Interviewer: This site on intraflagellar transport 25 mixes polar strand residues with exposed aromatics and acids. How does a small binder satisfy hydrogen bonds while covering greasy surface?

Target: DTGTFWTTTGMFPQEFIICFHKHVKIEKLVIQSYLVRTLRIEKTMSKEPFGFEQWVEKDLAHTEGQLQNEEIAVSGDGYATYLKFIILSAFDHFASVHSISAEGVTVSSPSQ

Starting 90-residue binder: MKIYERFLNELQNSKKLKDLGYSAEIIKVEEDFYEGRIRANIEVELRKGKFQVTLYLQLYEDWTEEQIKELVSNVVYFAEHAEEVAKLSQ

Co-folded model of the target and the binder:
């Protein structure tokens, strides 16, 4: 009801996983965060959240008093069922993720 | 006693957190194994009047008391800024 956001603190690295519940090809990814210094994103096409491979690693700019707005340039194939976001370091003792927006298309599994 | 129960006890007994007006509760716990260690993935709700925020924390069963206290300190530090951070999204 009030805006919700994911917040973590303390003992970096910290991670969380997003499940798309379907196979997607990600074409654009925008992240709003606060105090995140180094962000790594891993992805997997597995049915379960394992077998992650590194997709993106980026140092974000410090935006004192304002949310960081980062459009992640998609490299490689962009296929995923799960994304793992790993905050490797922060500019302070906490960091938060306020939104994650993914644009892309649903990808049908090959017929079996 | 589970690691997340030790953490919560330390957090709830923090004078700094109480002075800020916050209560704390664990509202979700999920344990798994990560790199051979027992990991607790928890959601902690901090509440101050009508304001509430949820932290997502990962703790390991093999943590020392010092590591638990470090996490408590970091949570209290966040609590000092929580309302300000929440306003950034509005």
């Amino acid at each position: 009801d009030t805006g919700t956001f994911w917040t973590t603190t303390g003992m970096f690295p910290q991670e969380f996983i997003i499940c798309f519940h379907k196979h997607v090809k990600i074409e654009k990814l925008v992240i709003q965060s606060y105090l995140v210094r180094t962000l790594r994103i891993e992805k997997t096409m597995s049915k379960e959240p394992f077998g992650f491979e590194q997709w993106v690693e980026k140092d974000l700019a410090h935006t004192e008093g304002q949310l960081q707005n980062e459009e992640i340039a998609v490299s490689g194939d962009g296929y995923a069922t799960y994304l793992k976001f790993i905050i490797l370091s922060a500019f302070d003792h906490f960091a938060s993720v306020h939104s994650i927006s993914a644009e892309g298309v649903t990808v049908s599994s090959p017929s079996q | 006693m589970k690691i997340y129960e030790r953490f919560l006890n330390e957090l709830q007994n923090s004078k700094k957190l109480k002075d800020l007006g916050y209560s704390a509760e664990i509202i979700k716990v999920e344990e798994d194994f990560y790199e051979g260690r027992i990991r607790a993935n928890i959601e902690v709700e901090l509440r101050k009047g009508k304001f509430q925020v949820t932290l997502y924390l990962q703790l390991y069963e093999d943590w020392t008391e010092e590591q638990i206290k470090e996490l408590v300190s970091n949570v209290v530090y966040f609590a000092e800024h929580a309302e300000e951070v929440a306003k950034l999204s509005q």

Designer: It starts by pairing its third strand with target Thr7 and laying its third helix across target Thr9 and Phe94. All structures and outcomes here are computed, with no experimental confirmation.

Interviewer: Is binding impaired by p.Leu55His with p.Asn74Ser?

Designer: Yes, it's predicted to be. On the binder's strand, His55 still touches target Thr7. On its helix, the shorter Ser74 loses Asn74's hydrogen bonds to target Thr9 and His93, a plausible cost.

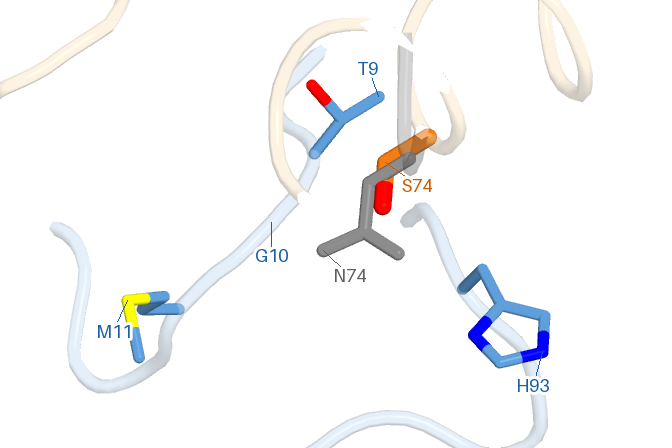
Binder p.Asn74Ser beside target Thr9, Gly10 and His93, with the old side chain gray, the new orange and the target blue. In every panel, a dashed line is a polar contact in that particular model; only those that persist from model to model count as bonds in the text.

Interviewer: Does p.Leu55Val with p.Tyr77Arg weaken or strengthen the association?

Designer: Weakens it, in the model. Binder Val55 keeps its contact. The helix's Arg77 hydrogen-bonds to target His93 but gives up the tyrosine's bond to Asp92 and packing against Phe94.

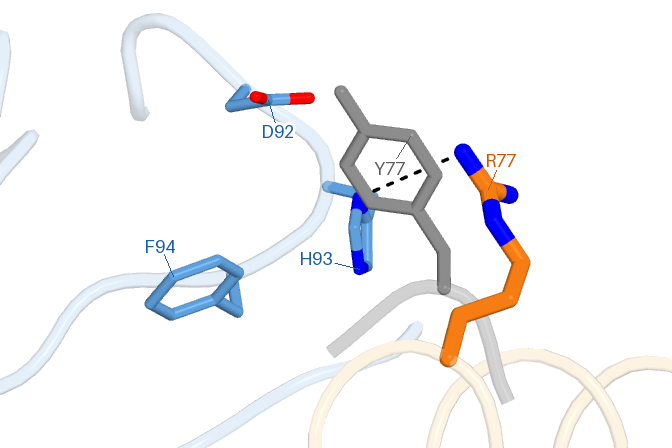
Binder p.Tyr77Arg near target Asp92, His93 and Phe94.

Interviewer: Would ordering p.Phe78His with p.Val85Leu give me a better binder?

Designer: No, a far worse one is predicted. Both original helix residues lie against target Phe94, so polarity or crowding may disturb that patch, but no reliable complex emerges to inspect.

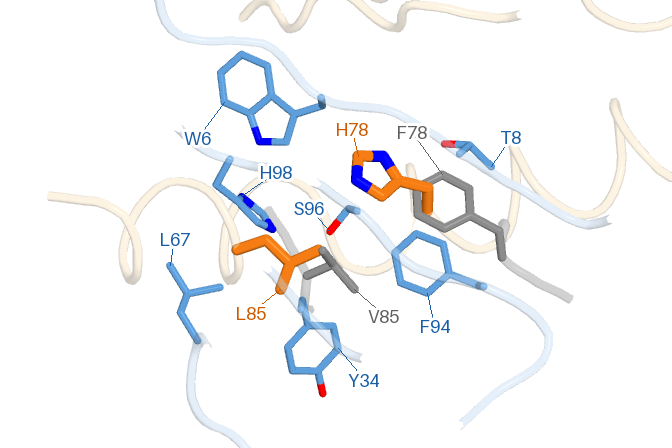
Binder p.Val85Leu and p.Phe78His near target Tyr34 and Phe94.

Interviewer: How do p.Val53Thr, p.Gln58Asn and p.Val75Ala together alter recognition?

Designer: Predicted recognition improves greatly, making this the best design so far. On the binder's strand, Asn58 keeps the bond to target Glu15's backbone and adds packing and a backbone bond with Gln14. Binder Thr53 and Ala75 only graze the target. The added contacts may help, though no substitution is isolated.

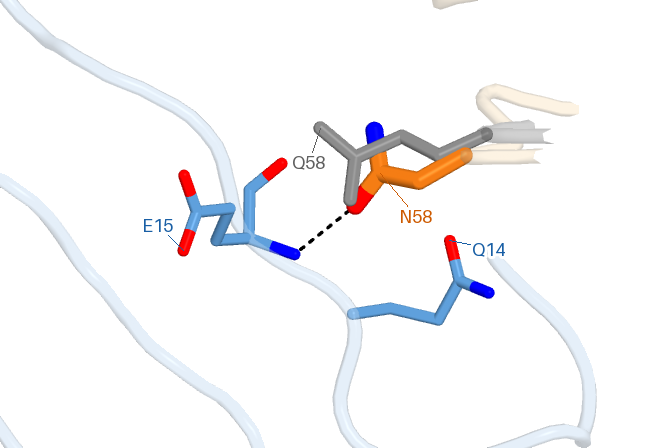
Binder p.Gln58Asn beside target Gln14 and Glu15.

Interviewer: Building on that, does p.Tyr56His with p.Phe78Tyr leave binding intact?

Designer: Yes, and it improves predicted binding, so both carry forward. Binder His56 preserves the strand pairing and packing against target Trp6. Binder Tyr78 still covers target Thr7 and Phe94, and its hydroxyl can now bond to Thr7, which suits a partly polar surface.

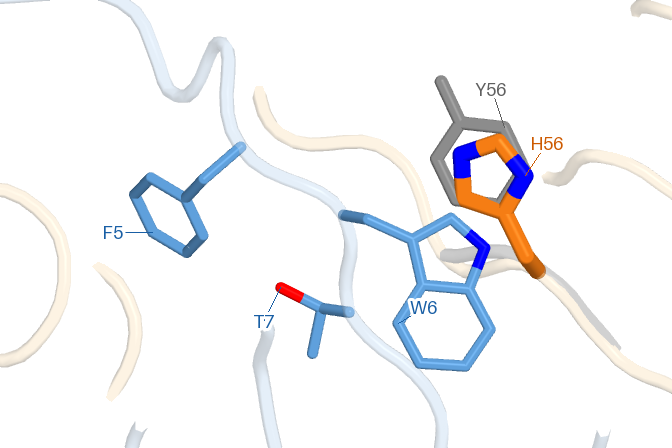
Binder p.Tyr56His beside target Trp6 and Thr7.

Interviewer: Hypothetically, would p.Tyr77Ile with p.Tyr78Ser make binding worse or better?

Designer: Much worse, by prediction. The binder loses its bonds to target Asp92 and Thr7. These smaller side chains still touch target Phe94 but presumably cannot span the surface as two rings do.

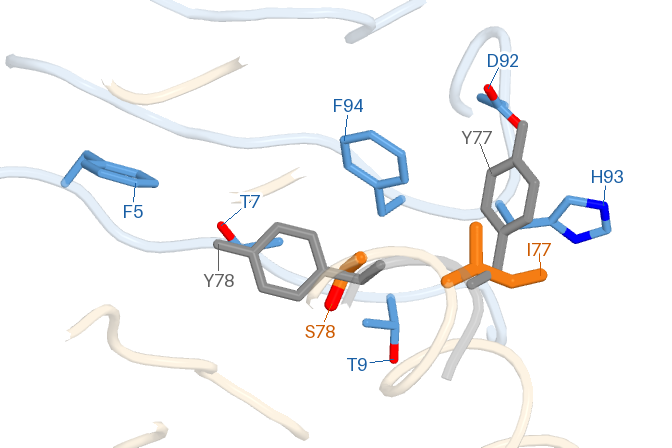
Binder p.Tyr77Ile and p.Tyr78Ser near target Thr7, Asp92 and Phe94.

Interviewer: Is binding impaired by p.Leu55Lys with p.His81Phe?

Designer: Yes, severely in the model, which finds no convincing arrangement. Binder Leu55 normally covers target Thr7 to Thr9, and the helix's His81 meets target Phe94. Burying a charge or enlarging the ring could be responsible.

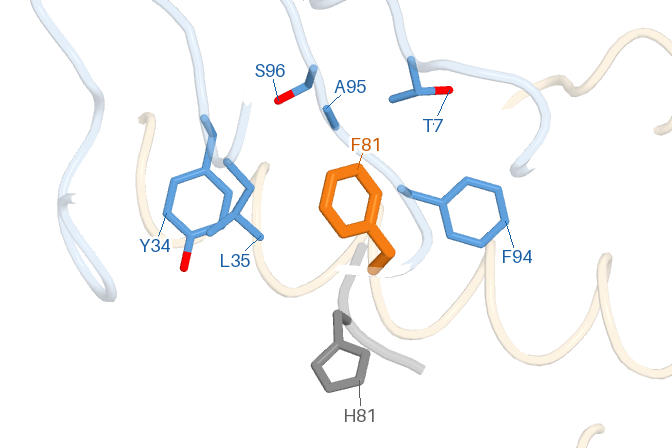
Binder p.His81Phe near target Tyr34 and Phe94.

Interviewer: Does p.Ser89Gln with p.Gln90Asn weaken or strengthen the association?

Designer: The prediction shows neither, so they aren't kept. At the helix's end, binder Gln89 retains the bond to target His98 and adds packing. Binder position 90 makes no lasting contact either way.

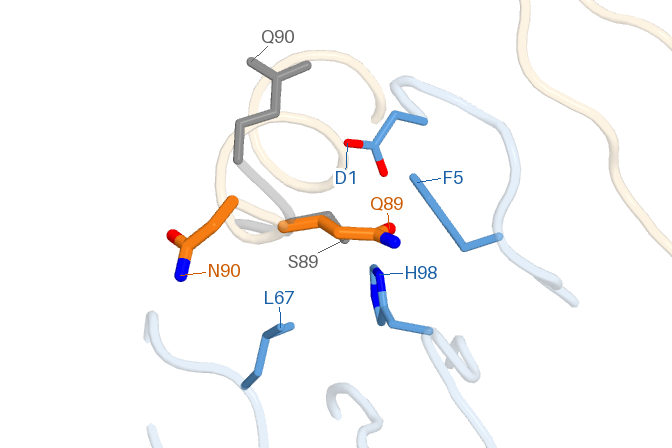
Binder p.Ser89Gln and p.Gln90Asn near target His98.

Interviewer: Would ordering p.Arg39Val, p.Phe51Leu and p.Tyr77Lys together give me a better binder?

Designer: No, expect a much worse one. Valine on the binder's second strand removes the salt bridge to target Glu15. Binder Lys77, like arginine earlier, holds only target His93. Binder position 51 stays out of contact.

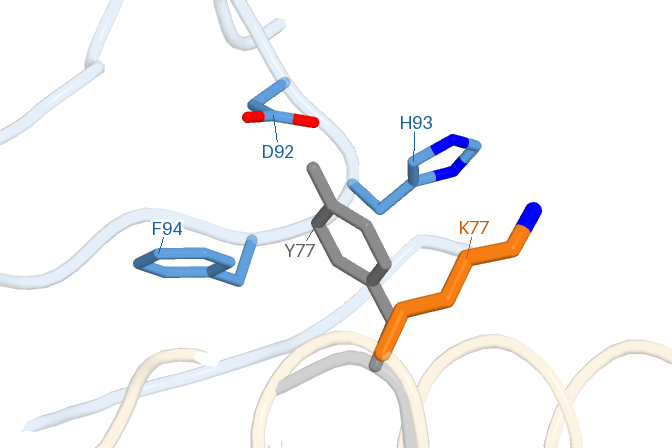
Binder p.Tyr77Lys near target Asp92, His93 and Phe94.

Interviewer: How does p.Arg39Met with p.Leu55Tyr alter recognition?

Designer: Modelled recognition worsens sharply. Uncharged binder Met39 cannot make the salt bridge. Binder Tyr55 loses contact with target Thr8, and binder Tyr78's bond to target Thr7 disappears, perhaps because the added ring crowds it.

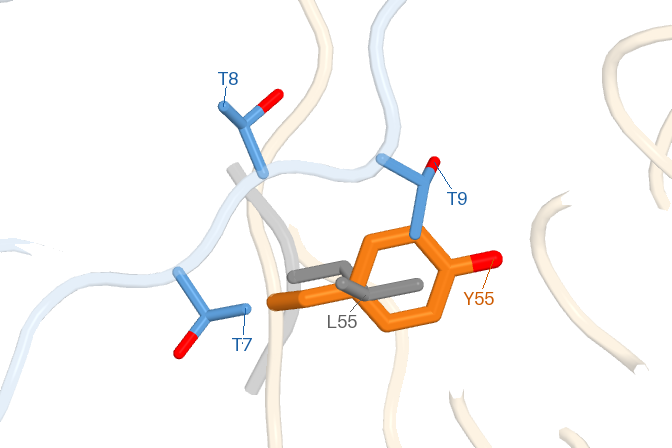
Binder p.Leu55Tyr beside target Thr7, Thr8 and Thr9.

Interviewer: Do p.Val29Ala, p.Asn58Gln and p.Tyr78Phe together leave binding intact?

Designer: No, predicted binding suffers badly. The two reversions remove packing on target Gln14 and the hydroxyl bond to target Thr7. Binder position 29, on the first strand, has no steady contact, though it might support the fold.

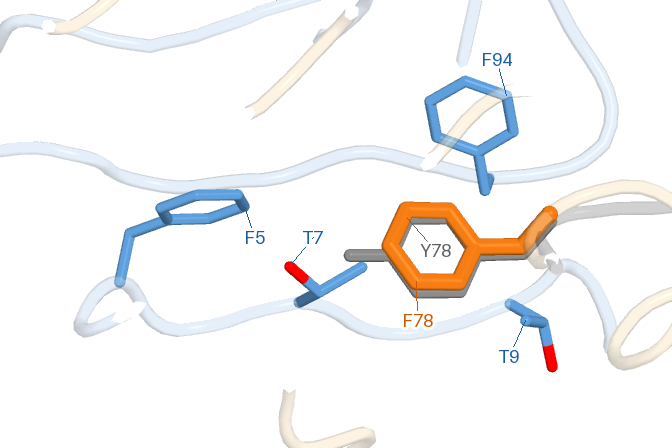
Binder p.Tyr78Phe near target Thr7 and Phe94.

Interviewer: Would p.Phe51Tyr with p.Leu88Ala make binding worse or better?

Designer: Worse, as computed. Binder Tyr51 stays off the target. Late in the helix, Ala88 touches target Tyr34 but no longer reaches target Leu67, and bonds to target Thr7 and His98 vanish. Leucine's reach may steady this end.

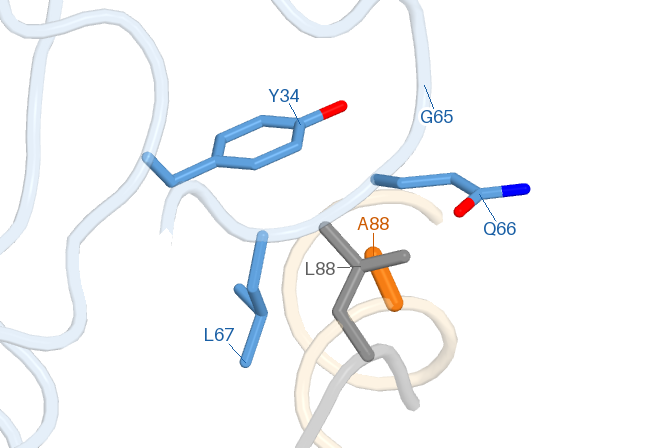
Binder p.Leu88Ala near target Tyr34 and Leu67.

Interviewer: Is binding impaired by the binder's p.Tyr34Ser with p.Thr53Ile?

Designer: Yes, the model says so. Binder Tyr34, on the first strand, only brushes target Glu15 and Lys84, and neither replacement makes steady contact. The contacts explain little here.

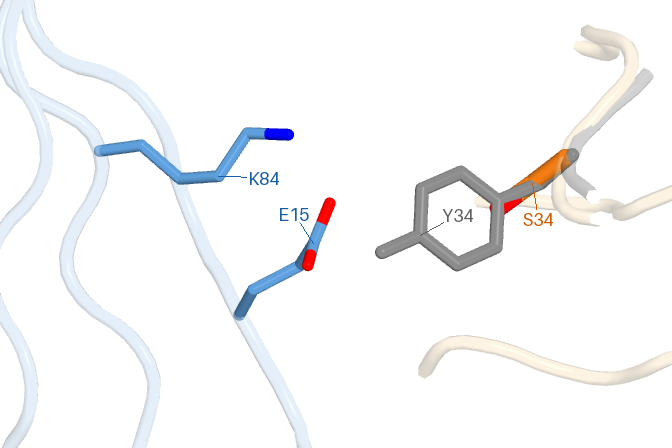
Binder p.Tyr34Ser near target Glu15 and Lys84.

Interviewer: Does p.Glu70Arg with p.Tyr77Phe weaken or strengthen the association?

Designer: Weakens it greatly, by prediction. The helix's Arg70 still meets target Met11. Binder Phe77 keeps the ring's packing but lacks the hydroxyl for target Asp92. That lost bond is a likely cause, although the charge reversal could contribute.

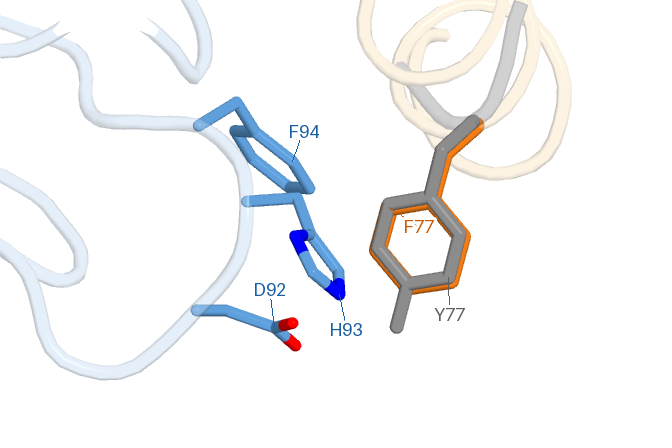
Binder p.Tyr77Phe beside target Asp92, His93 and Phe94.

Interviewer: Would ordering p.Asp32Glu with p.Asn58Tyr give me a better binder?

Designer: Yes, a better one is predicted, and it becomes the best design so far. Binder Tyr58 keeps the backbone bond to target Gln14 and now lies against Glu15 instead of bonding to its backbone. A ring may cover that side chain well. Binder Glu32, on the first strand, makes no lasting contact.

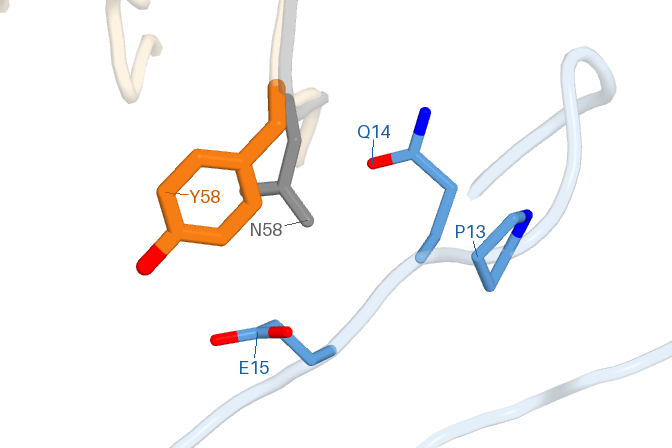
Binder p.Asn58Tyr beside target Gln14 and Glu15.

Interviewer: How do p.Thr53Gln, p.Leu55His and p.Leu57Tyr together alter recognition?

Designer: Predicted recognition worsens drastically, leaving no trustworthy structure. All three sit on the pairing strand, where both leucines rest on target Thr9. Two polar rings may fit poorly there.

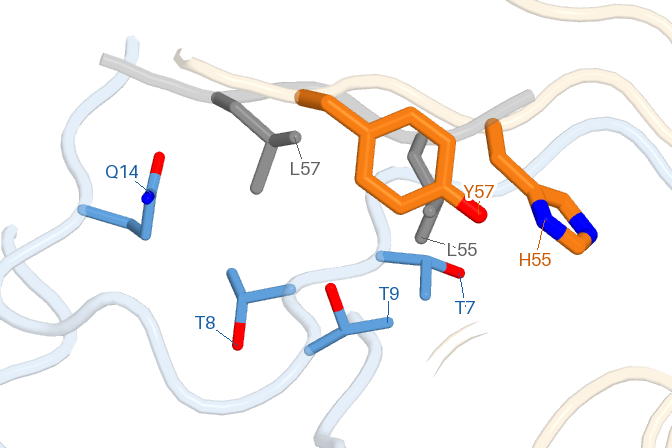
Binder p.Leu55His and p.Leu57Tyr near target Thr7, Thr8 and Thr9.

Interviewer: Do p.Arg39Lys, p.Asn74Gln and p.Tyr78Ile together leave binding intact?

Designer: No, modelled binding is heavily impaired and the binder shifts. Its Lys39 misses target Glu15 despite keeping the charge. Its Gln74 bonds to target His93's backbone instead of Gly10's, its Ile78 loses target Thr7, and its Leu55 leaves the threonines.

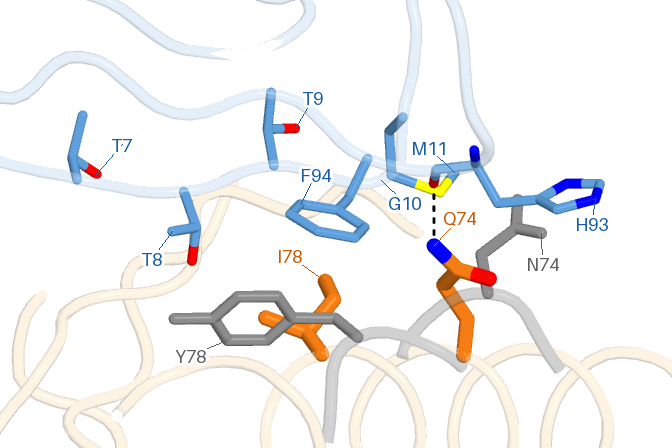
Binder p.Tyr78Ile and p.Asn74Gln near target Thr7, Gly10, His93 and Phe94.

Interviewer: Would p.Leu55Asp with p.Glu70Asp make binding worse or better?

Designer: Neither, by prediction, so they aren't kept. Binder Asp55 trades packing on target Thr7 and Thr8 for hydrogen bonds to Thr9's side chain and backbone, which may compensate. Binder Asp70 still touches target Met11.

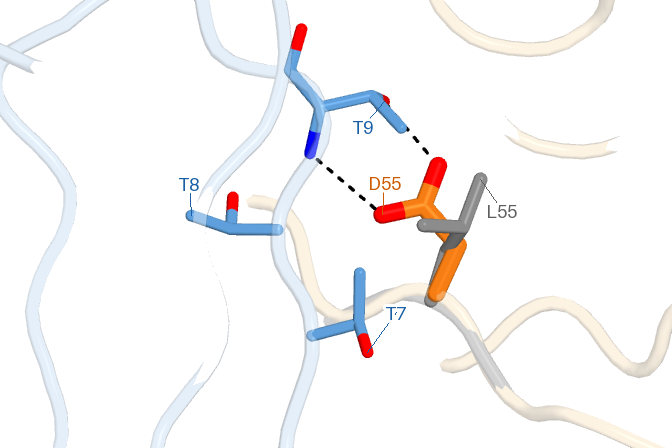
Binder p.Leu55Asp beside target Thr7, Thr8 and Thr9.

Interviewer: Is binding impaired by p.His56Trp with p.Gln67Tyr?

Designer: Yes, greatly in the model. Yet binder Trp56 keeps the strand pairing and contact with target Trp6, and the helix's Tyr67 still meets target Met11. The contacts don't explain the drop.

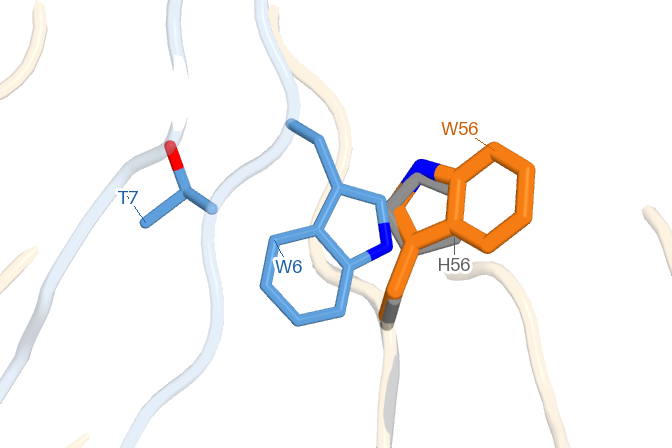
Binder p.His56Trp beside target Trp6 and Thr7.

Interviewer: Which design is best overall?

Designer: The one combining p.Asp32Glu, p.Val53Thr, p.Tyr56His, p.Gln58Tyr, p.Val75Ala and p.Phe78Tyr. It is predicted to bind far better than the start, with a confidently modelled interface.

Its sequence: MKIYERFLNELQNSKKLKDLGYSAEIIKVEEEFYEGRIRANIEVELRKGKFQTTLHLYLYEDWTEEQIKELVSNAVYYAEHAEEVAKLSQ

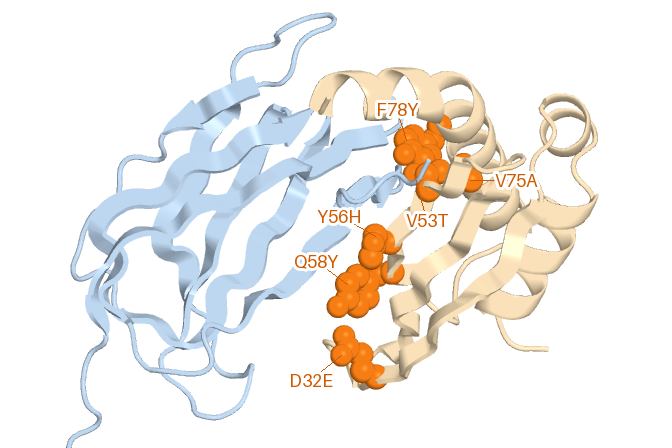
The whole final complex, target pale blue and binder pale orange, with side chains that differ from the start as orange spheres.

Interviewer: What does this target want from a binder?

Designer: The predictions favor a strand paired with target Thr7, with binder His56 against target Trp6 and binder Tyr58 over target Glu15. Binder position 55 suits leucine covering the threonines, or aspartate bonding to them. Binder Arg39 supplies the salt bridge to target Glu15.

On the binder's helix, they favor Asn74 bonding near target Gly10, and tyrosines at 77 and 78, whose rings cover target Phe94 while their hydroxyls reach target Asp92 and Thr7. Binder His81, Val85 and Leu88 extend the packing toward target Tyr34 and Leu67.

Substitutions always come in groups, so individual credit is uncertain. Still, the predictions argue against removing either helix hydroxyl, replacing binder Arg39 even with lysine, or putting rings or a positive charge at binder position 55.